# Substitutions in a helical minibinder against a GIY-YIG nuclease family protein

The starting design is a helical minibinder of 81 residues that lays its first and third helices against a GIY-YIG nuclease family protein from Gammaproteobacteria.

Target sequence: MNHQNTPAATPWYVYMVRCCDDSLYTGITSDPVRRARQHNGDLVNGARYTRVRRPVTLVFVEAAVNRSAAAKREHAIKSMSRNRKESLVQQSHEVNQLQASANNH

Starting design: QRRRRRRRRRSRRQRRQERLEAMIFLLAAKNIFRNLKQMGLLSEKGKKEFEELIKEGAKDPSAADKVFDKIWAYYLKLVNQ

Predicted structure:
Amino acid sequence: MNHQNTPAATPWYVYMVRCCDDSLYTGITSDPVRRARQHNGDLVNGARYTRVRRPVTLVFVEAAVNRSAAAKREHAIKSMSRNRKESLVQQSHEVNQLQASANNH
Amino acid sequence: QRRRRRRRRRSRRQRRQERLEAMIFLLAAKNIFRNLKQMGLLSEKGKKEFEELIKEGAKDPSAADKVFDKIWAYYLKLVNQ
């Protein structure tokens, strides 16, 4: 029954939250809505790192086709310099600032 | 009274949940869109179309999940080929 119209696997997500001290925390989850609430204390079972640095803001979310892909991406992001992580955050928020179609009319 | 209280709690909880979901799905959609652009996998028409979809999701939080689904489905078709 899992093969009706849907891919076999639910997407996994790699995310970053920005904490009150401006640090970035990277994680993976299959349920980013629930995970964001856990990090902010709306639900139990957050992380110790973010619990003491609340409030936190979700600033990066990237879908991956499965958990393994998300974990590989998480590792890659955690290995990045702070400047590179900030570049990813900025790029994810810039989709509407470009004049990409100004000359395409 | 109990119906009023239940309806009020669901409405506030539902609105908060919808806003959080909308933010999450829009961030994810923007990242897929950026990746597709970097890979050269969108025509100029496709770029415009996806840009408009993301703008619609930003204006209407209840539509954000549909916007993500459309862009994600396009991405999945490409990677499964």
């Amino acid at each position: 029954m899992n093969h009706q119209n849907t891919p076999a696997a639910t997407p996994w997500y790699v995310y970053m939250v920005r904490c009150c001290d401006d640090s970035l925390y990277t994680g993976i989850t299959s349920d980013p809505v629930r995970r964001a609430r856990q990090h902010n204390g709306d639900l139990v079972n957050g992380a110790r790192y973010t619990r003491v640095r609340r409030p936190v803001t979700l600033v990066f979310v990237e879908a991956a086709v499965n958990r393994s892909a998300a974990a590989k991406r998480e590792h890659a992001i955690k290995s990045m310099s702070r400047n590179r992580k900030e570049s990813l955050v900025q790029q994810s928020h810039e989709v509407n600032q470009l004049q990409a179609s100004a000359n395409n009319h | 009274q109990r119906r009023r209280r239940r309806r009020r709690r669901r409405s506030r909880r539902q609105r908060r949940q919808e806003r959080l979901e909308a933010m999450i799905f829009l961030l994810a959609a923007k990242n897929i869109f950026r990746n597709l652009k970097q890979m050269g996998l969108l025509s100029e028409k496709g770029k415009k179309e996806f840009e408009e979809l993301i703008k619609e999701g930003a204006k209407d939080p209840s539509a954000a999940d549909k916007v993500f689904d459309k862009i994600w489905a396009y991405y999945l078709k490409l990677v499964n080929q």

On binder helix 1, Met23, Ile24, Leu27 and Ala28 cover a nonpolar patch that includes target Pro32, Val33, Leu58 and Val61, while binder Asn31 and Arg34 hydrogen-bond to the target's Val61 backbone and Gln91, respectively. On binder helix 3, Phe68 and Trp72 lie against target Pro11, Tyr13 and Ala63 to Val65. Below, residues belong to the binder unless assigned to the target.

Every structure and binding outcome here comes from prediction, not measurement.

## 1. Asparagine 35 to threonine and aspartate 69 to methionine

Neither Asn35 on helix 1 nor Asp69 on helix 3 makes a lasting target contact. Replacing both probably improves binding, and the pair is carried forward. Met69 rests against target Pro11, while Thr35 stays out of contact. A nonpolar chain plausibly suits the proline ring better than a carboxylate does, although neither substitution is tested alone.

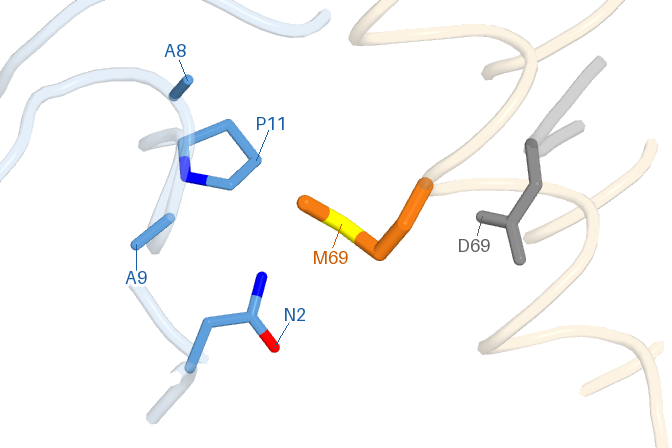
Aspartate 69 (gray) to methionine (orange), with target Ala8, Ala9 and Pro11 in blue. Here and below, any dashes link polar atoms that lie close in one sampled model; the text counts only contacts that most of the models share.

## 2. Methionine 23 to tyrosine and isoleucine 24 to glutamate

Met23 grazes target Leu58, and Ile24 sits against target Pro32, Val33 and Leu58. Judged against the best design so far, this mutant is predicted to bind far less well. It cannot be placed reliably on the target. Burying a charge in the nonpolar patch is a likely cause, though the bulky tyrosine may contribute.

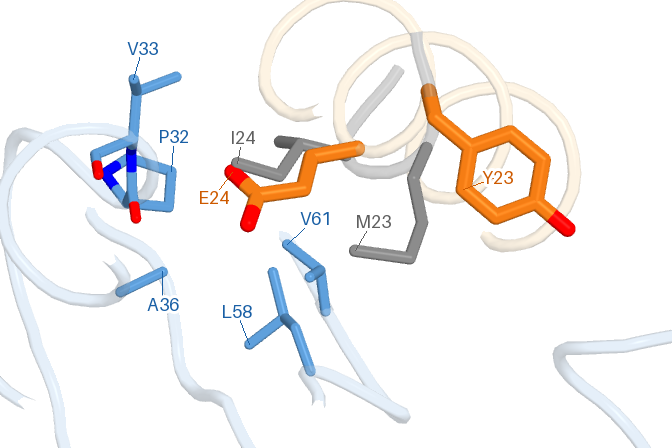
Methionine 23 to tyrosine and isoleucine 24 to glutamate, overlaid on the earlier pose, with target Pro32, Val33 and Leu58.

## 3. Isoleucine 24 to valine

This substitution trims one carbon from the side chain facing target Pro32, Val33 and Leu58. With it, binding would probably be improved, and it is kept. Val24 retains target Pro32 and Val33 but no longer reaches Leu58, and Arg13 no longer lies near the like-charged target Arg37. The smaller branched residue may let the helix settle more comfortably.

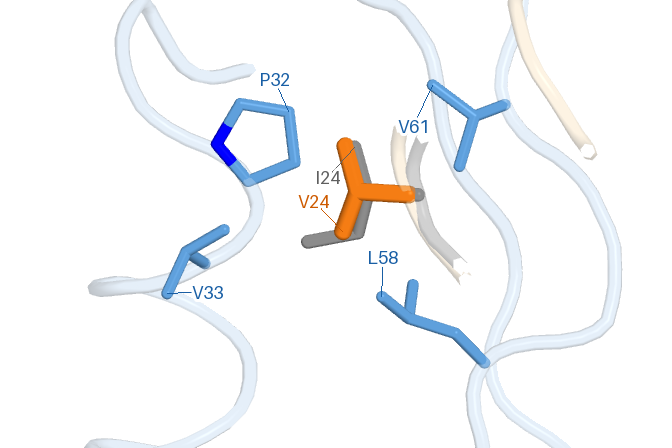
Isoleucine 24 to valine, with target Pro32, Val33, Leu58 and Val61.

## 4. Isoleucine 32 to phenylalanine

Ile32, on helix 1, has no persistent contact with the target. Phenylalanine here greatly weakens predicted affinity. The ring also stays off the target, yet Leu27, Ala28 and Met69 lose target Leu58, Val61 and Ala9, respectively. Its bulk may disturb the binder's own packing and thereby its binding face.

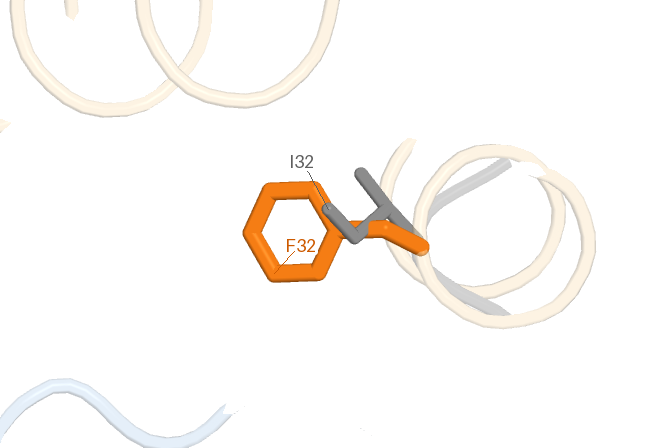
Isoleucine 32 to phenylalanine, with no target residue near enough to draw.

## 5. Leucine 20 to arginine and leucine 27 to glutamine

Leu20 meets the target helix at Val33, Ala36 and Arg37, and Leu27 lies along the target strand from Leu58 to Val61. In the prediction, the mutant performs far worse than the best design so far. No dependable binding arrangement emerges, probably because nonpolar anchors become polar. Arg20 could also repel target Arg37.

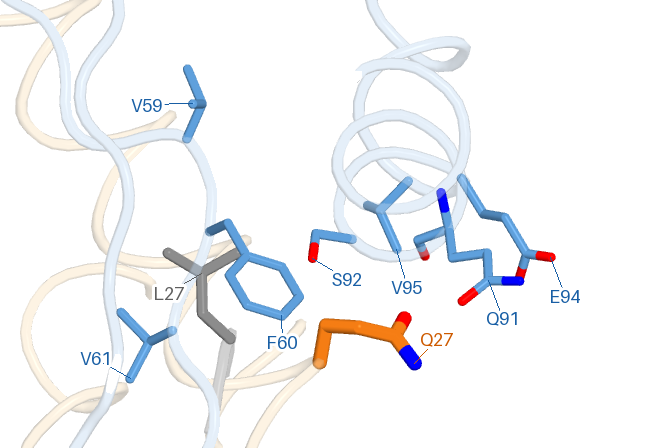
Leucine 27 to glutamine, with target Val59, Phe60 and Val61.

## 6. Lysine 30 to histidine and tryptophan 72 to lysine

Lys30 touches target Val95, while Trp72 spans target Pro11 and Ala63 to Val65. The two substitutions probably impair binding severely. The binder's position becomes uncertain. Lysine seems a poor replacement for a broad ring on this nonpolar surface, although an effect of His30 cannot be excluded.

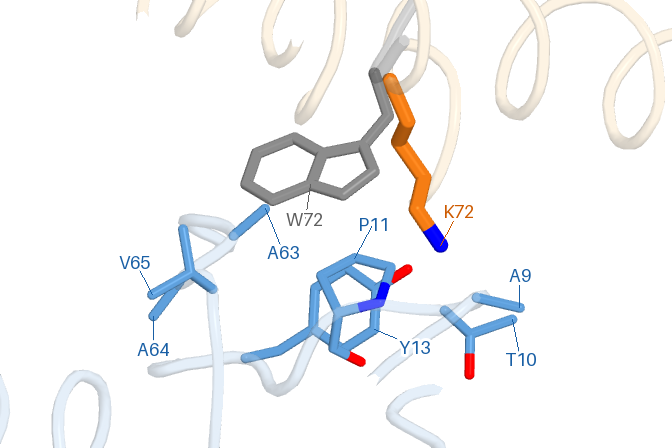
Tryptophan 72 to lysine, overlaid on the earlier pose, with target Pro11, Ala63, Ala64 and Val65.

## 7. Valine 24 to tyrosine and phenylalanine 68 to tyrosine

Val24 contacts target Pro32 and Val33, and Phe68 leans on target Tyr13. Relative to the best design so far, the two tyrosines confer greatly diminished binding in the model. The complex has no trustworthy geometry. Tyrosine may be too large at position 24, where even isoleucine trails valine; the effect of the hydroxyl at 68 is unresolved.

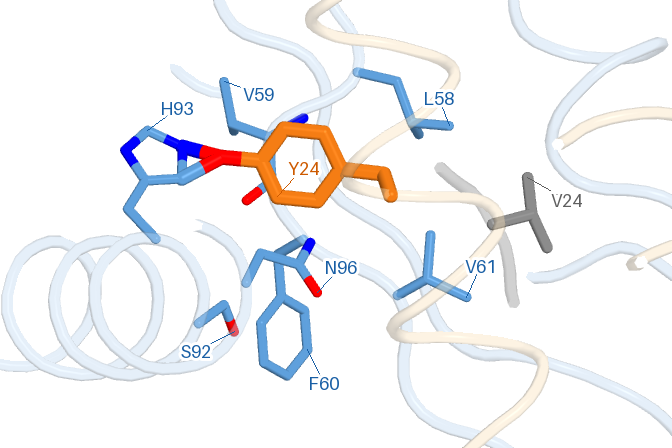
Valine 24 to tyrosine, with target Leu58, Val59, Phe60 and Val61.

## 8. Glutamate 21 to lysine and methionine 23 to arginine

Glu21 lies against target Val33, and Met23 against target Leu58. With both replaced, binding would probably be improved, and this mutant becomes the best design so far. Lys21 keeps the contact with target Val33, while Arg23 hydrogen-bonds to the backbone of target Leu58. That bond may fasten helix 1 to the strand, though Lys21 could share the credit.

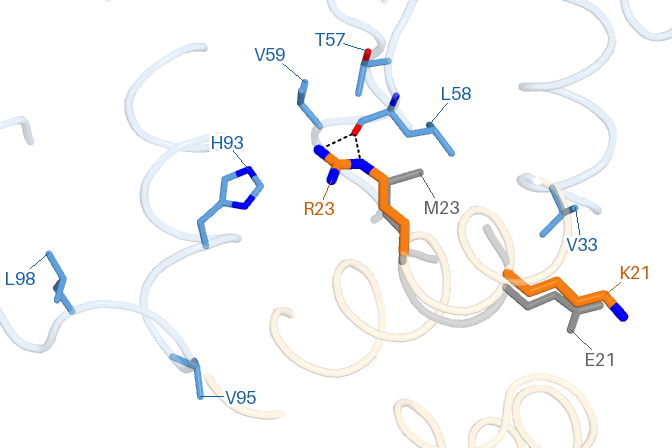
Glutamate 21 to lysine and methionine 23 to arginine, with target Val33, Thr57, Leu58 and Val59.

## 9. Leucine 76 to serine

Leu76, on helix 3, only brushes target Ala8 and Val65. Serine here sharply weakens computed affinity. Ser76 holds no steady contact, and Leu27 loses target Phe60. These modest changes do not explain so large a drop; leucine may support the helix that presents Trp72.

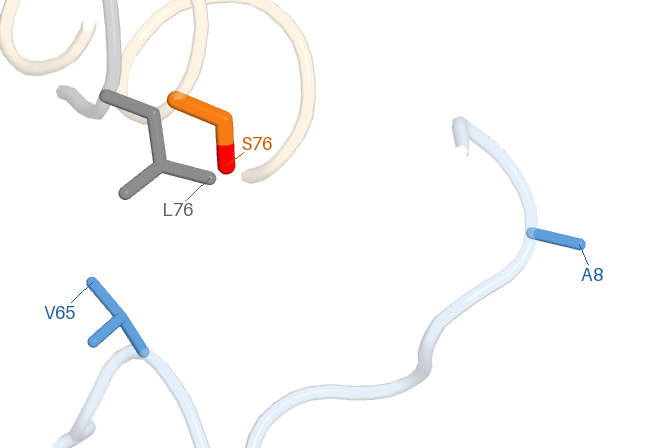
Leucine 76 to serine, with target Ala8 and Val65.

## 10. Valine 24 to isoleucine and phenylalanine 33 to tyrosine

Val24 rests on target Pro32 and Val33, whereas Phe33 now has no stable target contact. The mutant is predicted to perform worse than the best design so far. Ile24 adds target Leu58 and Val61, and Tyr33 reaches target Val95, but Leu20 loses target Arg37. The result fits the preference for valine in mutant 3 and shows that added contacts need not mean a better fit, although Tyr33 may also matter.

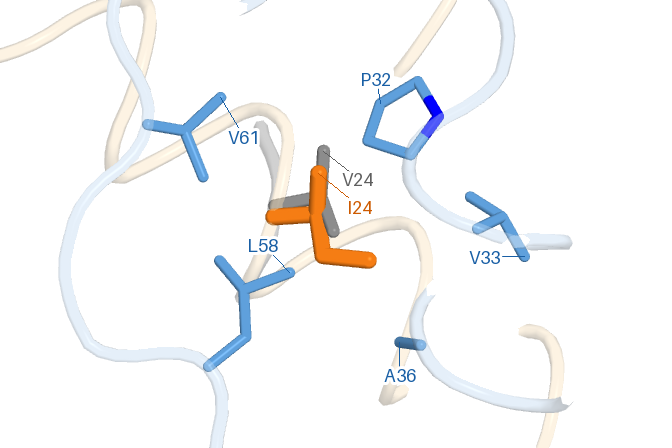
Valine 24 to isoleucine, with target Pro32, Val33, Leu58 and Val61.

## 11. Leucine 20 to glutamine and leucine 27 to glutamate

Leu20 covers target Val33, Ala36 and Arg37, and Leu27 covers target Leu58 to Val61. These substitutions probably impair binding greatly. The model cannot settle on a placement. As in mutant 5, the likely cost is putting polar groups on a largely nonpolar surface, though neither mutant separates the two leucines.

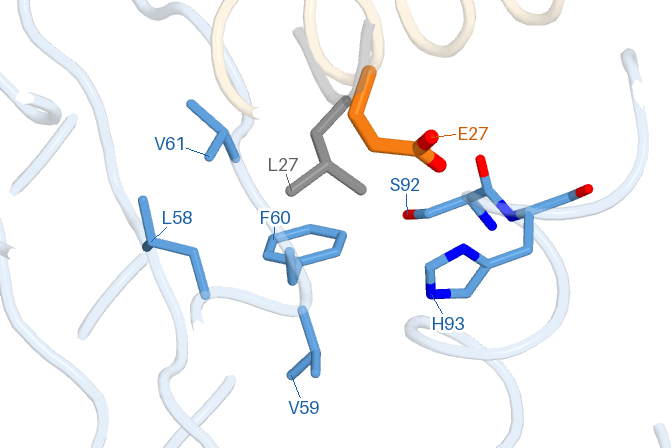
Leucine 27 to glutamate, overlaid on the earlier pose, with target Leu58, Val59, Phe60 and Val61.

## 12. Arginine 23 to histidine and asparagine 31 to leucine

Arg23 hydrogen-bonds to the target's Leu58 backbone, and Asn31 to the target's Val61 backbone and Ser92. Compared with the best design so far, the pair confers much poorer predicted binding. No reliable complex is obtained. Leucine's side chain cannot hydrogen-bond and histidine has less reach than arginine, so both links to the strand may be lost.

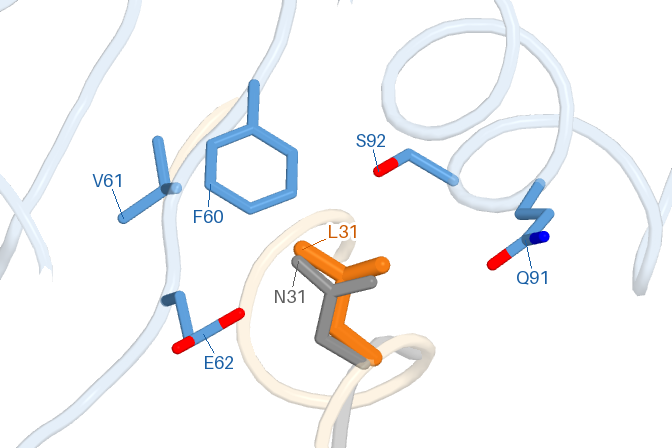
Asparagine 31 to leucine, overlaid on the earlier pose, with target Val61, Glu62 and Ser92.

## 13. Arginine 23 to leucine and tryptophan 72 to valine

Arg23 bonds to the backbone of target Leu58, and Trp72 covers target Pro11 and Ala63 to Val65. With both substitutions, binding would probably be severely compromised. The docking is left undefined. Leucine forfeits the hydrogen bond, and valine is presumably too small to replace the indole ring, but their shares are unknown.

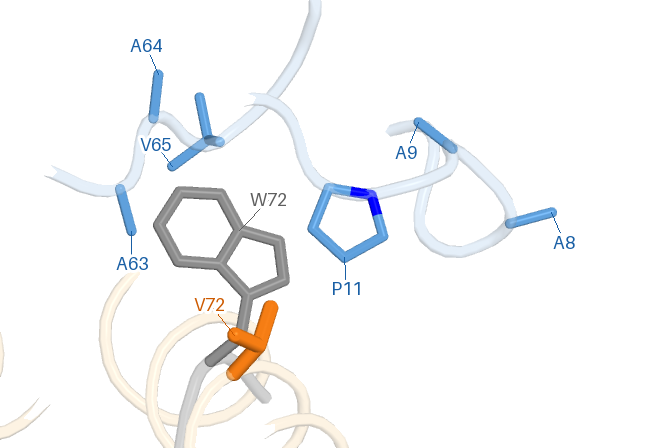
Tryptophan 72 to valine, with target Pro11, Ala63, Ala64 and Val65.

## 14. Arginine 34 to methionine and methionine 69 to leucine

Arg34 lies against target Gln91 and hydrogen-bonds to it, while Met69 contacts target Pro11. The pair leaves predicted affinity about as it is and is not kept. Met34 meets target Val95, and Leu69 just grazes target Pro11. Asn31 loses its hydrogen bonds, but Lys30 forms others with the target's Val95 backbone and Asn96, which may compensate.

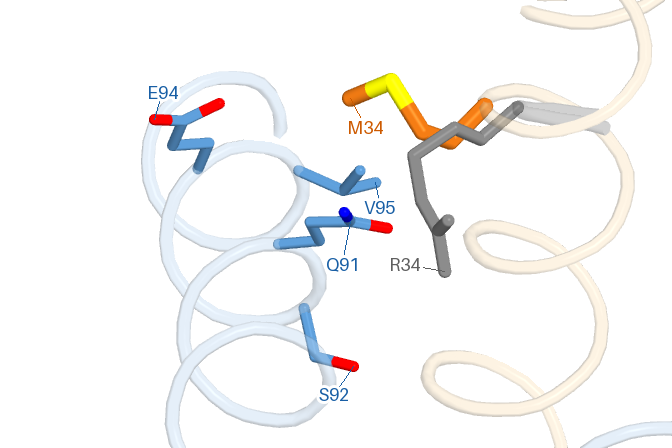
Arginine 34 to methionine, with target Gln91, Ser92, Glu94 and Val95.

## 15. Glutamine 17 to glutamate and leucine 26 to valine

On helix 1, Gln17 lightly touches target Arg37, and Leu26 has no lasting target contact. The modelled mutant performs about on par with the best design so far and is not adopted. Glu17 forms a salt bridge with target Arg37, and Val26 brushes target Asn96. An ion pair at the rim may gain little because water competes for both charges.

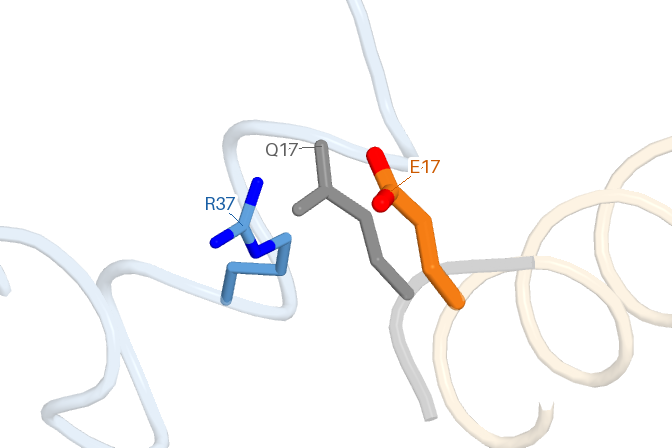
Glutamine 17 to glutamate, with target Arg37.

## 16. Leucine 27 to phenylalanine and leucine 76 to alanine

Leu27 lies along target Leu58 to Val61, and Leu76 skims target Ala8 and Val65. The substitutions probably impair binding by a wide margin. The binder shifts, with Phe27 leaving the strand for target Val95 and Ala76 meeting target Val65. The ring may not fit the leucine's site, but mutant 9 suggests that losing Leu76 could itself be costly.

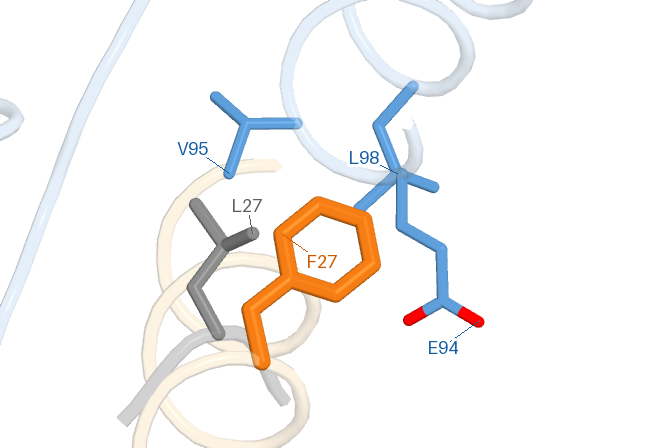
Leucine 27 to phenylalanine, with the earlier binder overlaid on the new pose beside target Glu94, Val95 and Leu98.

## 17. Arginine 23 to methionine and methionine 69 to arginine

Arg23 bonds to the target's Leu58 backbone, and Met69 rests on target Pro11. Judged against the best design so far, the exchange is expected to diminish binding greatly. Met23 touches target Leu58 without the hydrogen bond, and Arg69 finds no steady partner. Contacts gained in mutants 1 and 8 thus disappear together, which plausibly explains the decline.

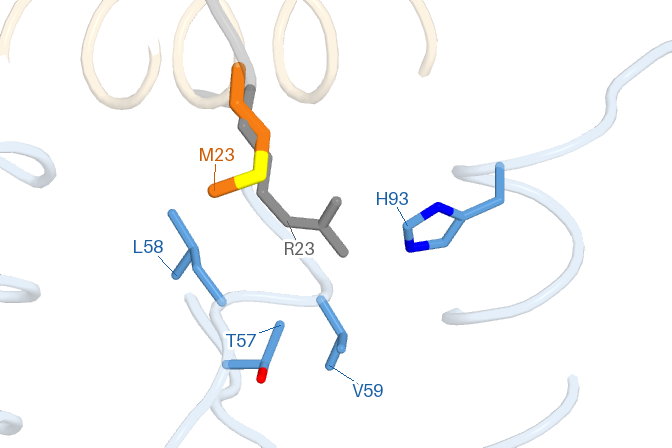
Arginine 23 to methionine, with target Thr57, Leu58, Val59 and His93.

## 18. Valine 24 to serine

Val24 sits against target Pro32 and Val33. With serine in its place, binding would probably be far weaker. The binder has no well-defined position on the target. Because this substitution is made alone, it suggests that the site needs nonpolar surface as well as small size.

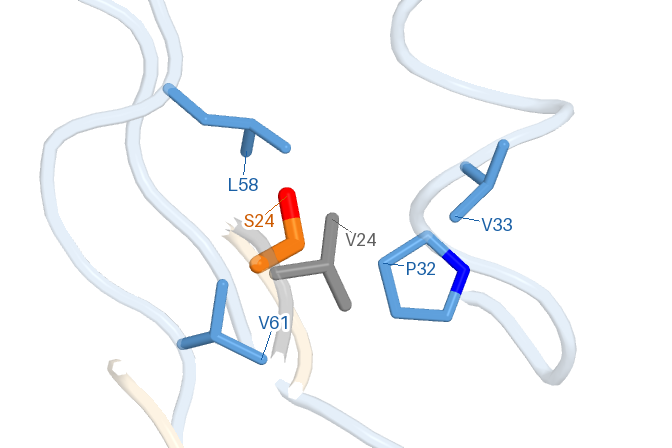
Valine 24 to serine, overlaid on the earlier pose, with target Pro32, Val33, Leu58 and Val61.

## The resulting design

The best design overall is mutant 8, which is predicted to bind far better than the start and has a confidently modelled interface. It carries glutamate 21 to lysine, methionine 23 to arginine, isoleucine 24 to valine, asparagine 35 to threonine and aspartate 69 to methionine.

Final sequence: QRRRRRRRRRSRRQRRQERLKARVFLLAAKNIFRTLKQMGLLSEKGKKEFEELIKEGAKDPSAADKVFMKIWAYYLKLVNQ

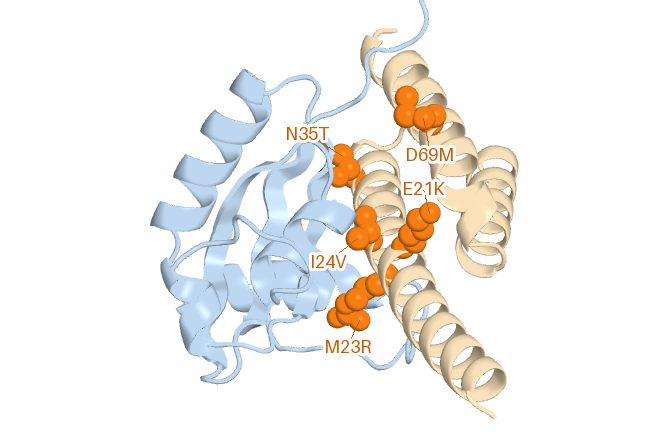
The whole final complex, with the target pale blue, the binder pale orange and the side chains that differ from the start as orange spheres.

## What this target wants from a binder

The predictions favor a closely sized aliphatic face on helix 1: Leu20 and Val24 against the target helix around Val33, and Leu27 and Ala28 against the target strand from Leu58 to Val61. Position 24 is the best defined, with valine preferred to isoleucine and strongly preferred to serine. On either side, Arg23 and Asn31 supply hydrogen bonds to the target backbone. On helix 3, the favored arrangement has the broad ring of Trp72 over target Pro11 and Ala63 to Val65, Phe68 against target Tyr13, and a nonpolar residue at 69 beside target Pro11.

The predictions disfavor polar or charged residues at 20, 24 and 27, aromatic rings at 24 and 27, and lysine or valine at 72, although much of this evidence comes from paired substitutions. They also favor keeping Ile32 and Leu76, despite little or no direct contact with the target. Positions 17, 26 and 34 appear more tolerant, but the mutants that change them bring no predicted gain.